Mutating a minibinder against a Nif11 domain-containing protein

The surface this binder covers is largely helical, with leucines and aromatic side chains lying among polar and charged groups. It belongs to a Nif11 domain-containing protein from Planktothricoides. Every structure and change in binding described here is a prediction, and none has been measured.

Target sequence: MVSTNNWGITNETKEMFKHRVNPIVEHFLSTDTLFENLNRDEMIEVMVDAFSKNFSAEQLENMSDETLTAKIRSVLGLEALSHLFDDWTPEQIAEYEAAVKDVRRTW

Starting binder, 93 residues: MSVKERVEEVLDDNDADLDELRKAWRVFKPFYRQLRRRVRRKGRIPKFAEKTIEKAESLFDMIGDDFEIDQLKRALKIFFRIFEAMEVMLERA

Co-folded model of the target and the binder:
């Protein structure tokens, strides 16, 4: 089943999804410092994109609040991970990259 | 095959399905935690990286097995990079 970027939902379904997601995102952003650098409006759009690429409208309508909340938290975690190195200077990034090239891989 | 080699193979495989990614993630997690513990015990985390490593630890425990394919692959790529950084920290100090 391929439902890529064409979710095929009505504007009404999209607005209902955003309505359901908004308080969940606001809760996490206001209560967890791991997400302090994330913008709320951007995260709502991130949720629309992520869920529309991975779930049909019917799957979303049938998704429990508990499952939705857990998946939203995971997506927020991924966005926070994308910014882990934002505080590093170019010199620190270069030092890390050079060192990684020298590391012998043994496990 | 080592855990590191298994993770690299799954990440390079454009046709890897969700079951393969979940298996790679399950095998990777305990090795990542063990390496993290060793790095902390030896006191080899540089000061400029301490905050970043603490955030990574909190986010790692937050990321579950329930990701869809694209999400799980993205998470695994990020944590694999962090794992490589910790290997460097152990060897340099």
């Amino acid at each position: 089943m391929v439902s890529t970027n064409n979710w095929g939902i009505t504007n009404e379904t999209k607005e209902m999804f955003k309505h359901r997601v908004n308080p969940i995102v606001e809760h996490f952003l206001s209560t967890d410092t791991l997400f302090e650098n994330l913008n709320r409006d951007e995260m709502i759009e991130v949720m629309v994109d992520a869920f529309s690429k991975n779930f049909s409208a019917e799957q979303l309508e049938n998704m429990s609040d508990e499952t939705l909340t857990a998946k939203i938290r995971s997506v927020l975690g991924l966005e926070a991970l994308s910014h882990l190195f934002d505080d590093w200077t170019p010199e620190q990034i270069a030092e890390y990259e050079a060192a990684v090239k020298d590391v012998r891989r043994t496990w | 095959m080592s855990v590191k080699e298994r993770v690299e193979e799954v990440l390079d495989d454009n046709d890897a399905d969700l079951d393969e990614l979940r298996k790679a993630w399950r095998v990777f997690k305990p090795f990542y935690r063990q390496l993290r513990r060793r790095v902390r015990r030896k006191g080899r985390i540089p000061k400029f990286a301490e905050k970043t490593i603490e955030k990574a630890e909190s986010l790692f425990d937050m990321i579950g097995d329930d990701f869809e394919i694209d999400q799980l692959k993205r998470a695994l790529k990020i944590f694999f990079r962090i794992f490589e950084a910790m290997e460097v920290m152990l060897e340099r100090a």

The binder meets the target mainly through its third and fourth helices. Each mutant is made from the running best, initially the starting design, and compared with it. Mutations always refer to binder residues.

What happens with K4P in the first helix and V88I in the fourth? Predicted binding is about the same. Proline touches target W107, as lysine does. Isoleucine keeps valine's contacts with target A99 and V103 and also reaches V100, but the pair brings no net benefit, and neither mutation is kept.

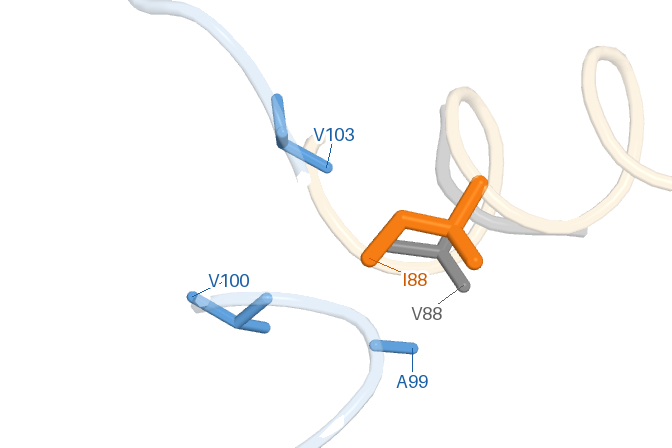
V88I beside target A99, V100 and V103, with the old side chain gray, the new one orange and target residues blue. Only one of the repeated predictions is pictured each time, with dashes for its possible hydrogen bonds; only those that persist from model to model count as bonds in the text.

How does E84K, a charge reversal in the fourth helix, fare? Predicted affinity is essentially unchanged. Glutamate and lysine both rest against target V100. Each has a nonpolar stem, which may explain why this contact tolerates either charge. E84 stays.

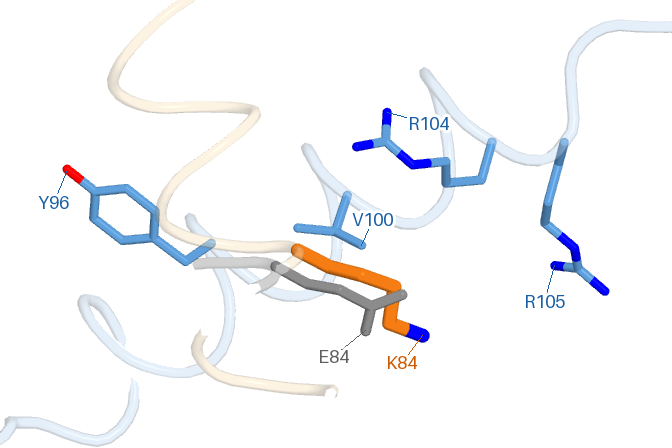
E84K with target Y96, V100, R104 and R105.

What about R74A and E84V, both in the fourth helix? Together they leave predicted binding much as it is. Alanine gives up the arginine's salt bridge to target E79, and position 84 moves its contact from target V100 to V103. Elsewhere, binder D12 gains a hydrogen bond to target T106, and binder R81 meets W107. The changes may offset one another, and the starting design remains the running best.

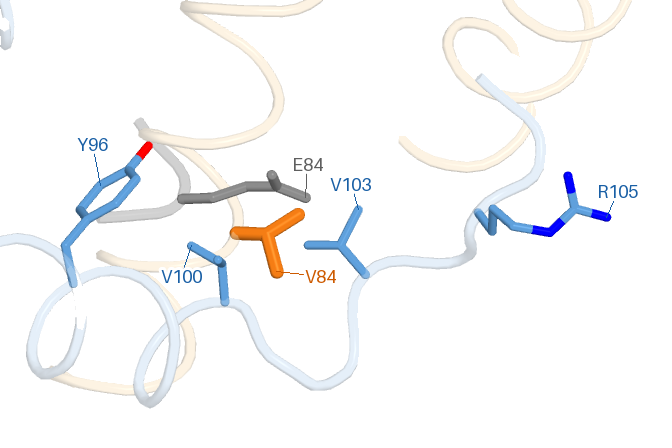
E84V with target Y96, V100, V103 and R105.

What do T52I and K55T do in the third helix? They are predicted to impair binding and are dropped. In the running best, T52 sits against target L84, F85 and W88 and hydrogen-bonds to W88, while K55 lies along target L34 and L84. The mutant cannot be placed reliably on the target. Isoleucine lacks threonine's hydroxyl and threonine lacks lysine's reach, so either mutation could be responsible.

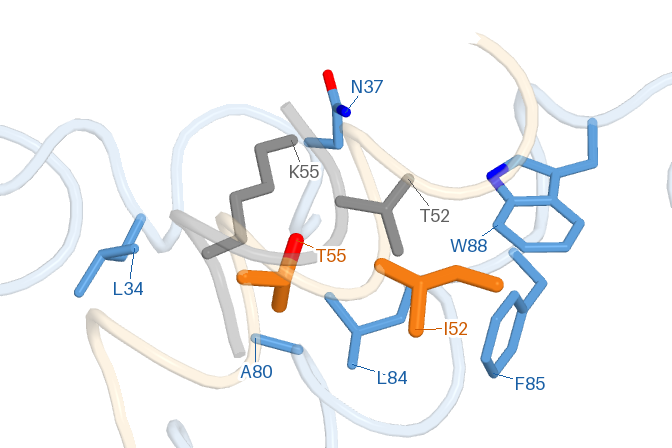
T52I and K55T laid onto the earlier design's pose, with target L34, L84, F85 and W88.

Does M62L, at the end of the third helix, make a difference? Predicted affinity stays level. Methionine touches target L34, F35 and R73. Leucine keeps F35 and R73, loses L34, and makes a backbone hydrogen bond to target S74. One nonpolar side chain seems able to stand in for the other, and M62 is retained.

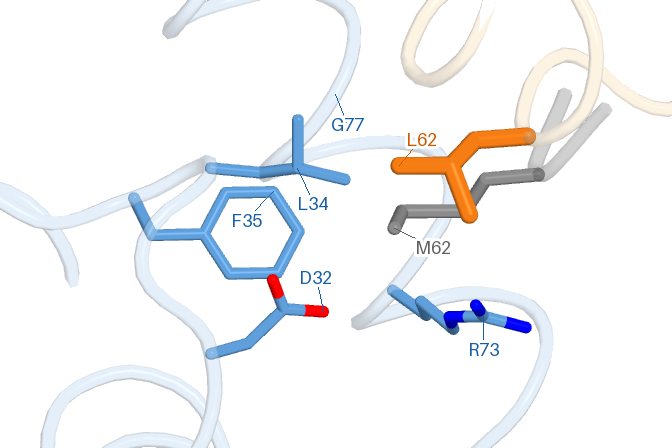
M62L with target L34, F35, R73 and G77.

How does the third helix take F48I with L59V? Predicted affinity decreases. Position 48 leaves target W88, keeping Q92 and picking up Y96. Valine at 59 keeps target G77 and L81 and gains L34, but loses leucine's contacts with A80 and L84. The binder also shifts, and its M62 parts from target F35. Smaller side chains probably fill this surface less well, though their separate effects are unknown. Both are discarded.

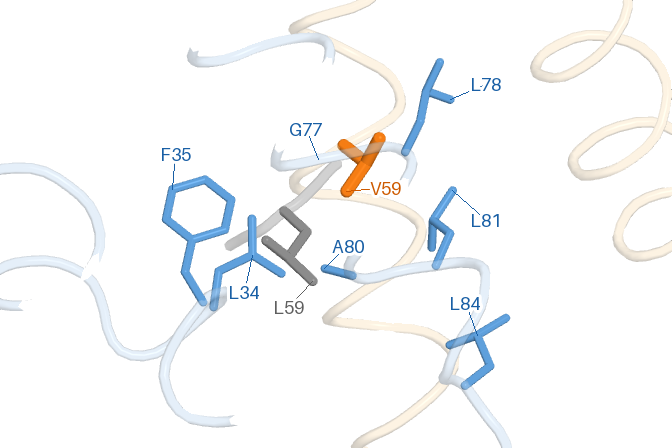
L59V with target L34, G77, A80, L81 and L84.

What follows from F48P alone? Predicted binding is weaker, so F48 stays. The phenylalanine lies against target W88 and Q92, whereas the proline mutant has no dependable modelled position on the target. Proline removes the aromatic ring and a backbone hydrogen-bond donor, so both lost packing and a disturbed third helix are plausible causes.

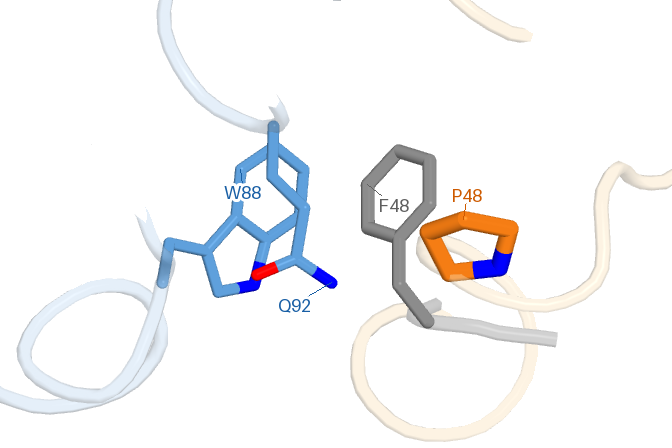
F48P with target W88 and Q92.

What is the effect of T52V with L59N, again in the third helix? The result is a large predicted loss, and the binder's placement becomes uncertain. Valine has threonine's shape but cannot make its side-chain hydrogen bond to target W88. Asparagine puts a polar amide where leucine meets target G77, A80, L81 and L84, a nonpolar patch that is unlikely to satisfy it. The damage cannot be assigned to either mutation alone, and neither is carried forward.

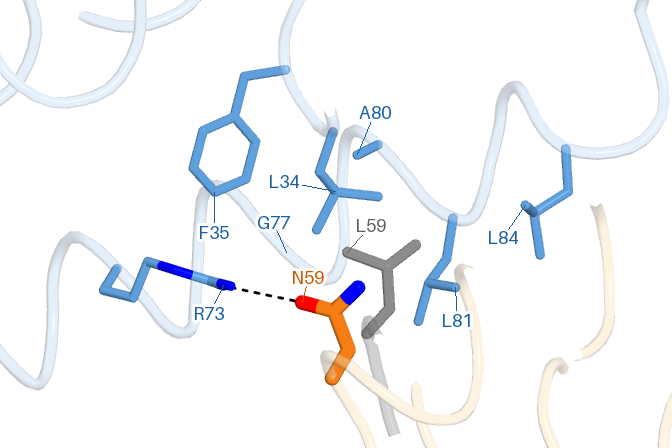
L59N with target G77, A80, L81 and L84.

What does A49F do in the same helix? Predicted affinity increases. Alanine touches only target W88, while phenylalanine reaches both W88 and Y96. The ring probably fills room beside these aromatic residues that a methyl group leaves empty. Farther away, binder L11 and K77 come against target W107 and binder D12 hydrogen-bonds to it, which may also contribute. This mutant becomes the running best.

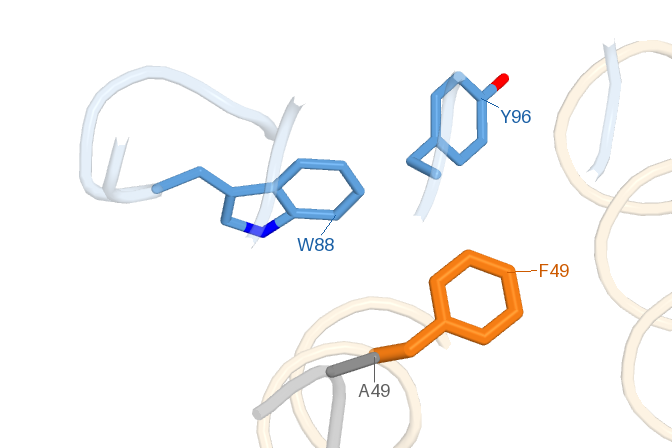
A49F with target W88 and Y96.

What comes of D66N, in the loop between the third and fourth helices, together with I78H in the fourth? Predicted binding hardly changes. Aspartate only grazes target K71, and asparagine makes similarly faint contact with A70, K71 and S74. Histidine preserves isoleucine's contact with target L81 and adds S82, suggesting that position 78 can accept some polarity. Neither mutation is adopted.

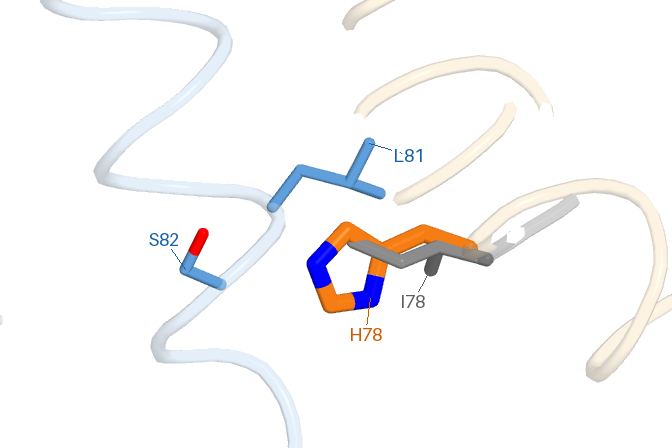
I78H with target L81 and S82.

How does E68D, in that same loop, turn out? It is predicted to improve binding. Both acids merely brush target N54, so the local contact does not explain the result. Elsewhere, binder G64 gains a backbone hydrogen bond to target S74, while the salt bridge from binder R74 to target E79 disappears. The shorter side chain may let the loop settle differently. E68D joins A49F in the running best.

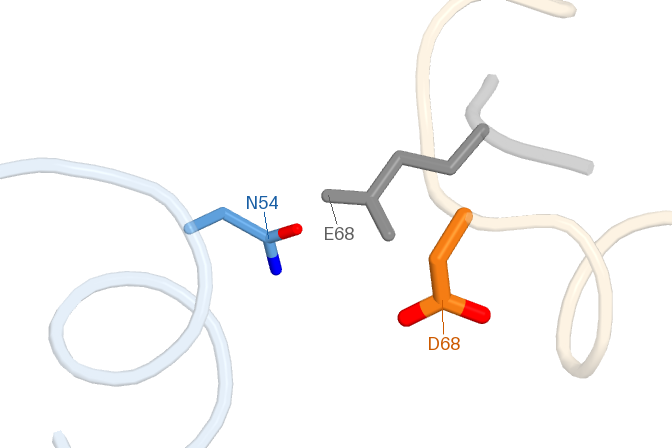
E68D with target N54.

What happens with F79Y in the fourth helix? There is no clear predicted gain or loss. Either ring lies against target L81, so the added hydroxyl appears to be tolerated. Hydrogen bonds form from the backbone of binder M62 to target S74 and from binder D68 to target N54, and binder R74 meets L78. These additions bring no overall advantage, and F79 stays.

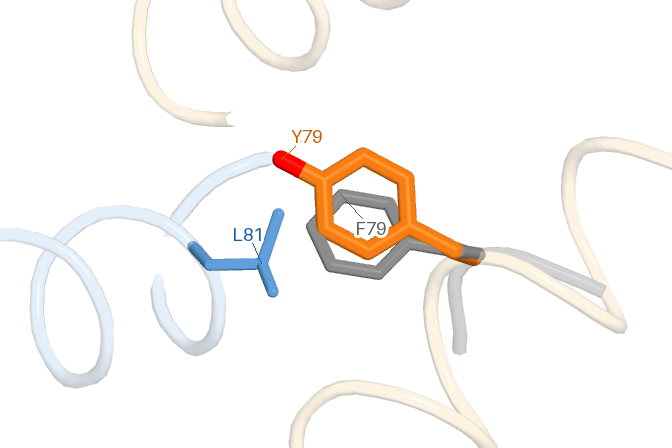
F79Y with target L81.

What about M62I in the third helix combined with V88I in the fourth? Predicted binding is stronger. Isoleucine at 62 touches target F35, R73 and G77, just as methionine does in the running best. Position 88 trades target A99 for V100, and binder R81 no longer lies close to the similarly charged target R105. A closer fit or reduced repulsion could account for the gain. V88I also appears in the earlier neutral pairing with K4P, but neither of the present mutations is tested alone, so credit belongs to the pair. Both enter the running best.

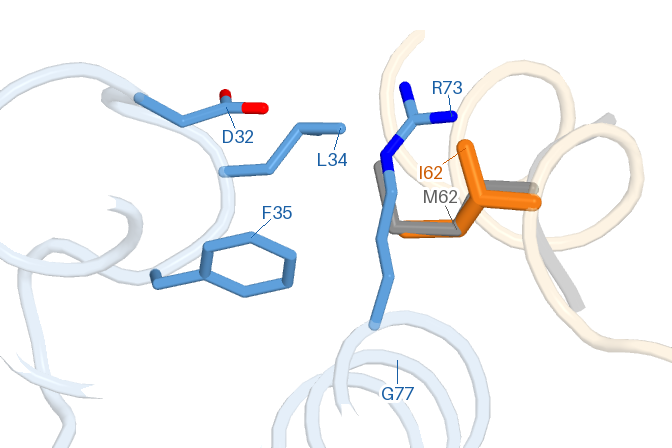
M62I with target F35, R73 and G77.

How does this design respond to F48P in the third helix plus F79A in the fourth? Predicted affinity is lower. F48 now spans target W88, Q92 and E95, and proline keeps only Q92. Alanine scarcely reaches target L81, which F79 covers, and binder I62 loses target G77. Binder F60 comes against L81, D68 hydrogen-bonds to target N54, and the salt bridge from binder R74 to target E79 returns, but these apparently cannot make up the difference. The mutant is set aside.

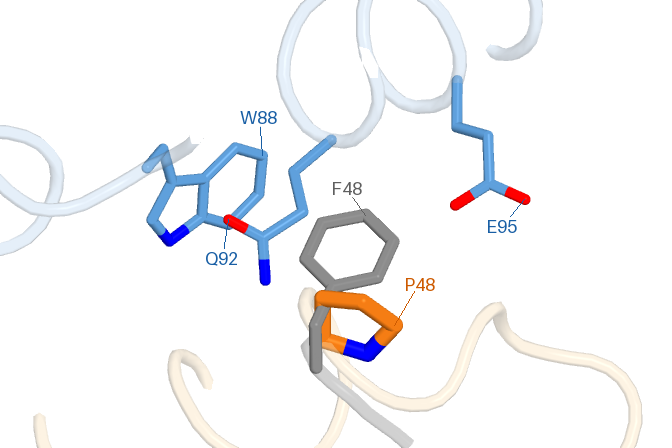
F48P with target W88, Q92 and E95.

What does I78K do in the fourth helix? Predicted affinity holds about steady. Lysine maintains the contact with target L81 and adds a hydrogen bond to its backbone, while binder F67 gains contact with target A50. Its long stem seems to substitute for isoleucine, consistent with the tolerance suggested by histidine here. I78 is retained.

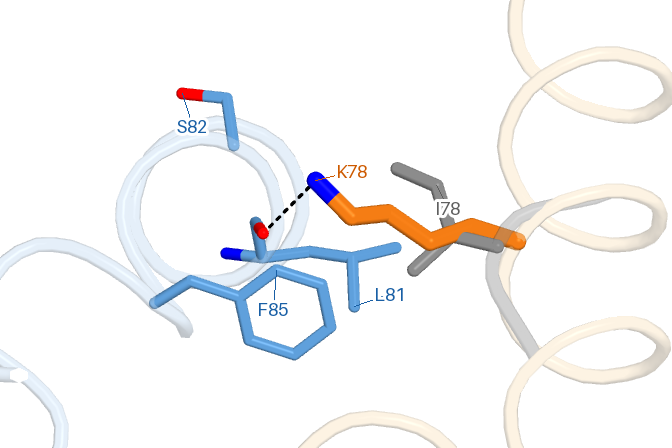
I78K with target L81, S82 and F85.

And how does F48P fare by itself in the current running best? It gives a predicted loss and is not kept. Where phenylalanine meets target W88, Q92 and E95, proline only skims W88 and Q92. Binder P46 also loses target E95, M89 loses A99, and I88 slips from V100 to A99. The effect thus spreads beyond position 48, and it needs no help from F79A.

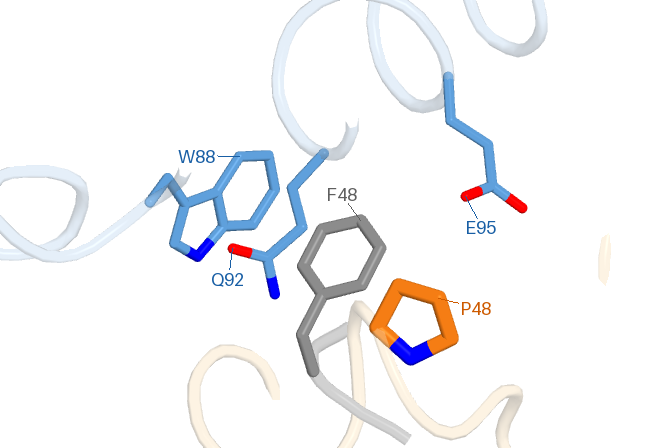
F48P with target W88, Q92 and E95.

The best design overall carries A49F, M62I, E68D and V88I. Its predicted binding is far stronger than that of the starting design, and its interface is modelled with confidence.

Final sequence: MSVKERVEEVLDDNDADLDELRKAWRVFKPFYRQLRRRVRRKGRIPKFFEKTIEKAESLFDIIGDDFDIDQLKRALKIFFRIFEAMEIMLERA

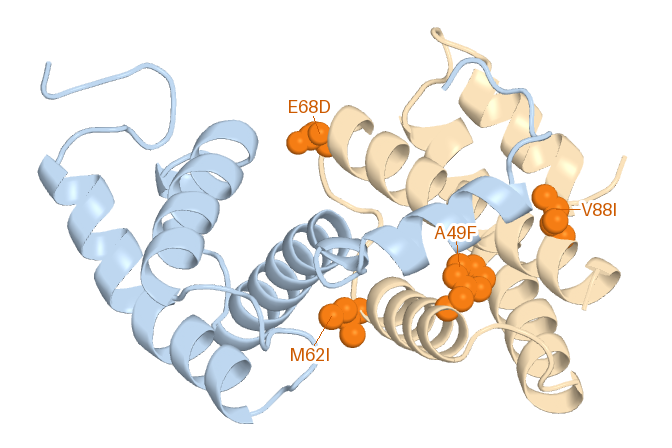
The whole final complex, with the target pale blue, the binder pale orange and side chains that differ from the start as orange spheres.

What, then, does this target want from a binder? The predictions favor aromatic side chains at binder positions 48 and 49, against target W88 and its neighbors Q92 and Y96. They also favor keeping T52 with its hydrogen bond to W88, the long K55 beside target L34 and L84, and L59 on the nonpolar patch around target A80 and L81, although these positions are only ever changed in pairs. Isoleucines at 62 and 88 are favored together, the first by target F35 and R73 and the second by V100. Aspartate is preferred to glutamate at loop position 68, perhaps for an indirect reason.

There is more latitude beside target L81, where binder position 78 accepts isoleucine, histidine or lysine and position 79 accepts phenylalanine or tyrosine. Position 84 tolerates either charge in the starting design, though E84 forms a salt bridge with target R105 in the final one. The predictions argue against proline at 48 and, less directly, against losing the hydroxyl at 52 or placing a smaller or polar residue at 59. An added hydrogen bond or salt bridge does not by itself assure a predicted gain.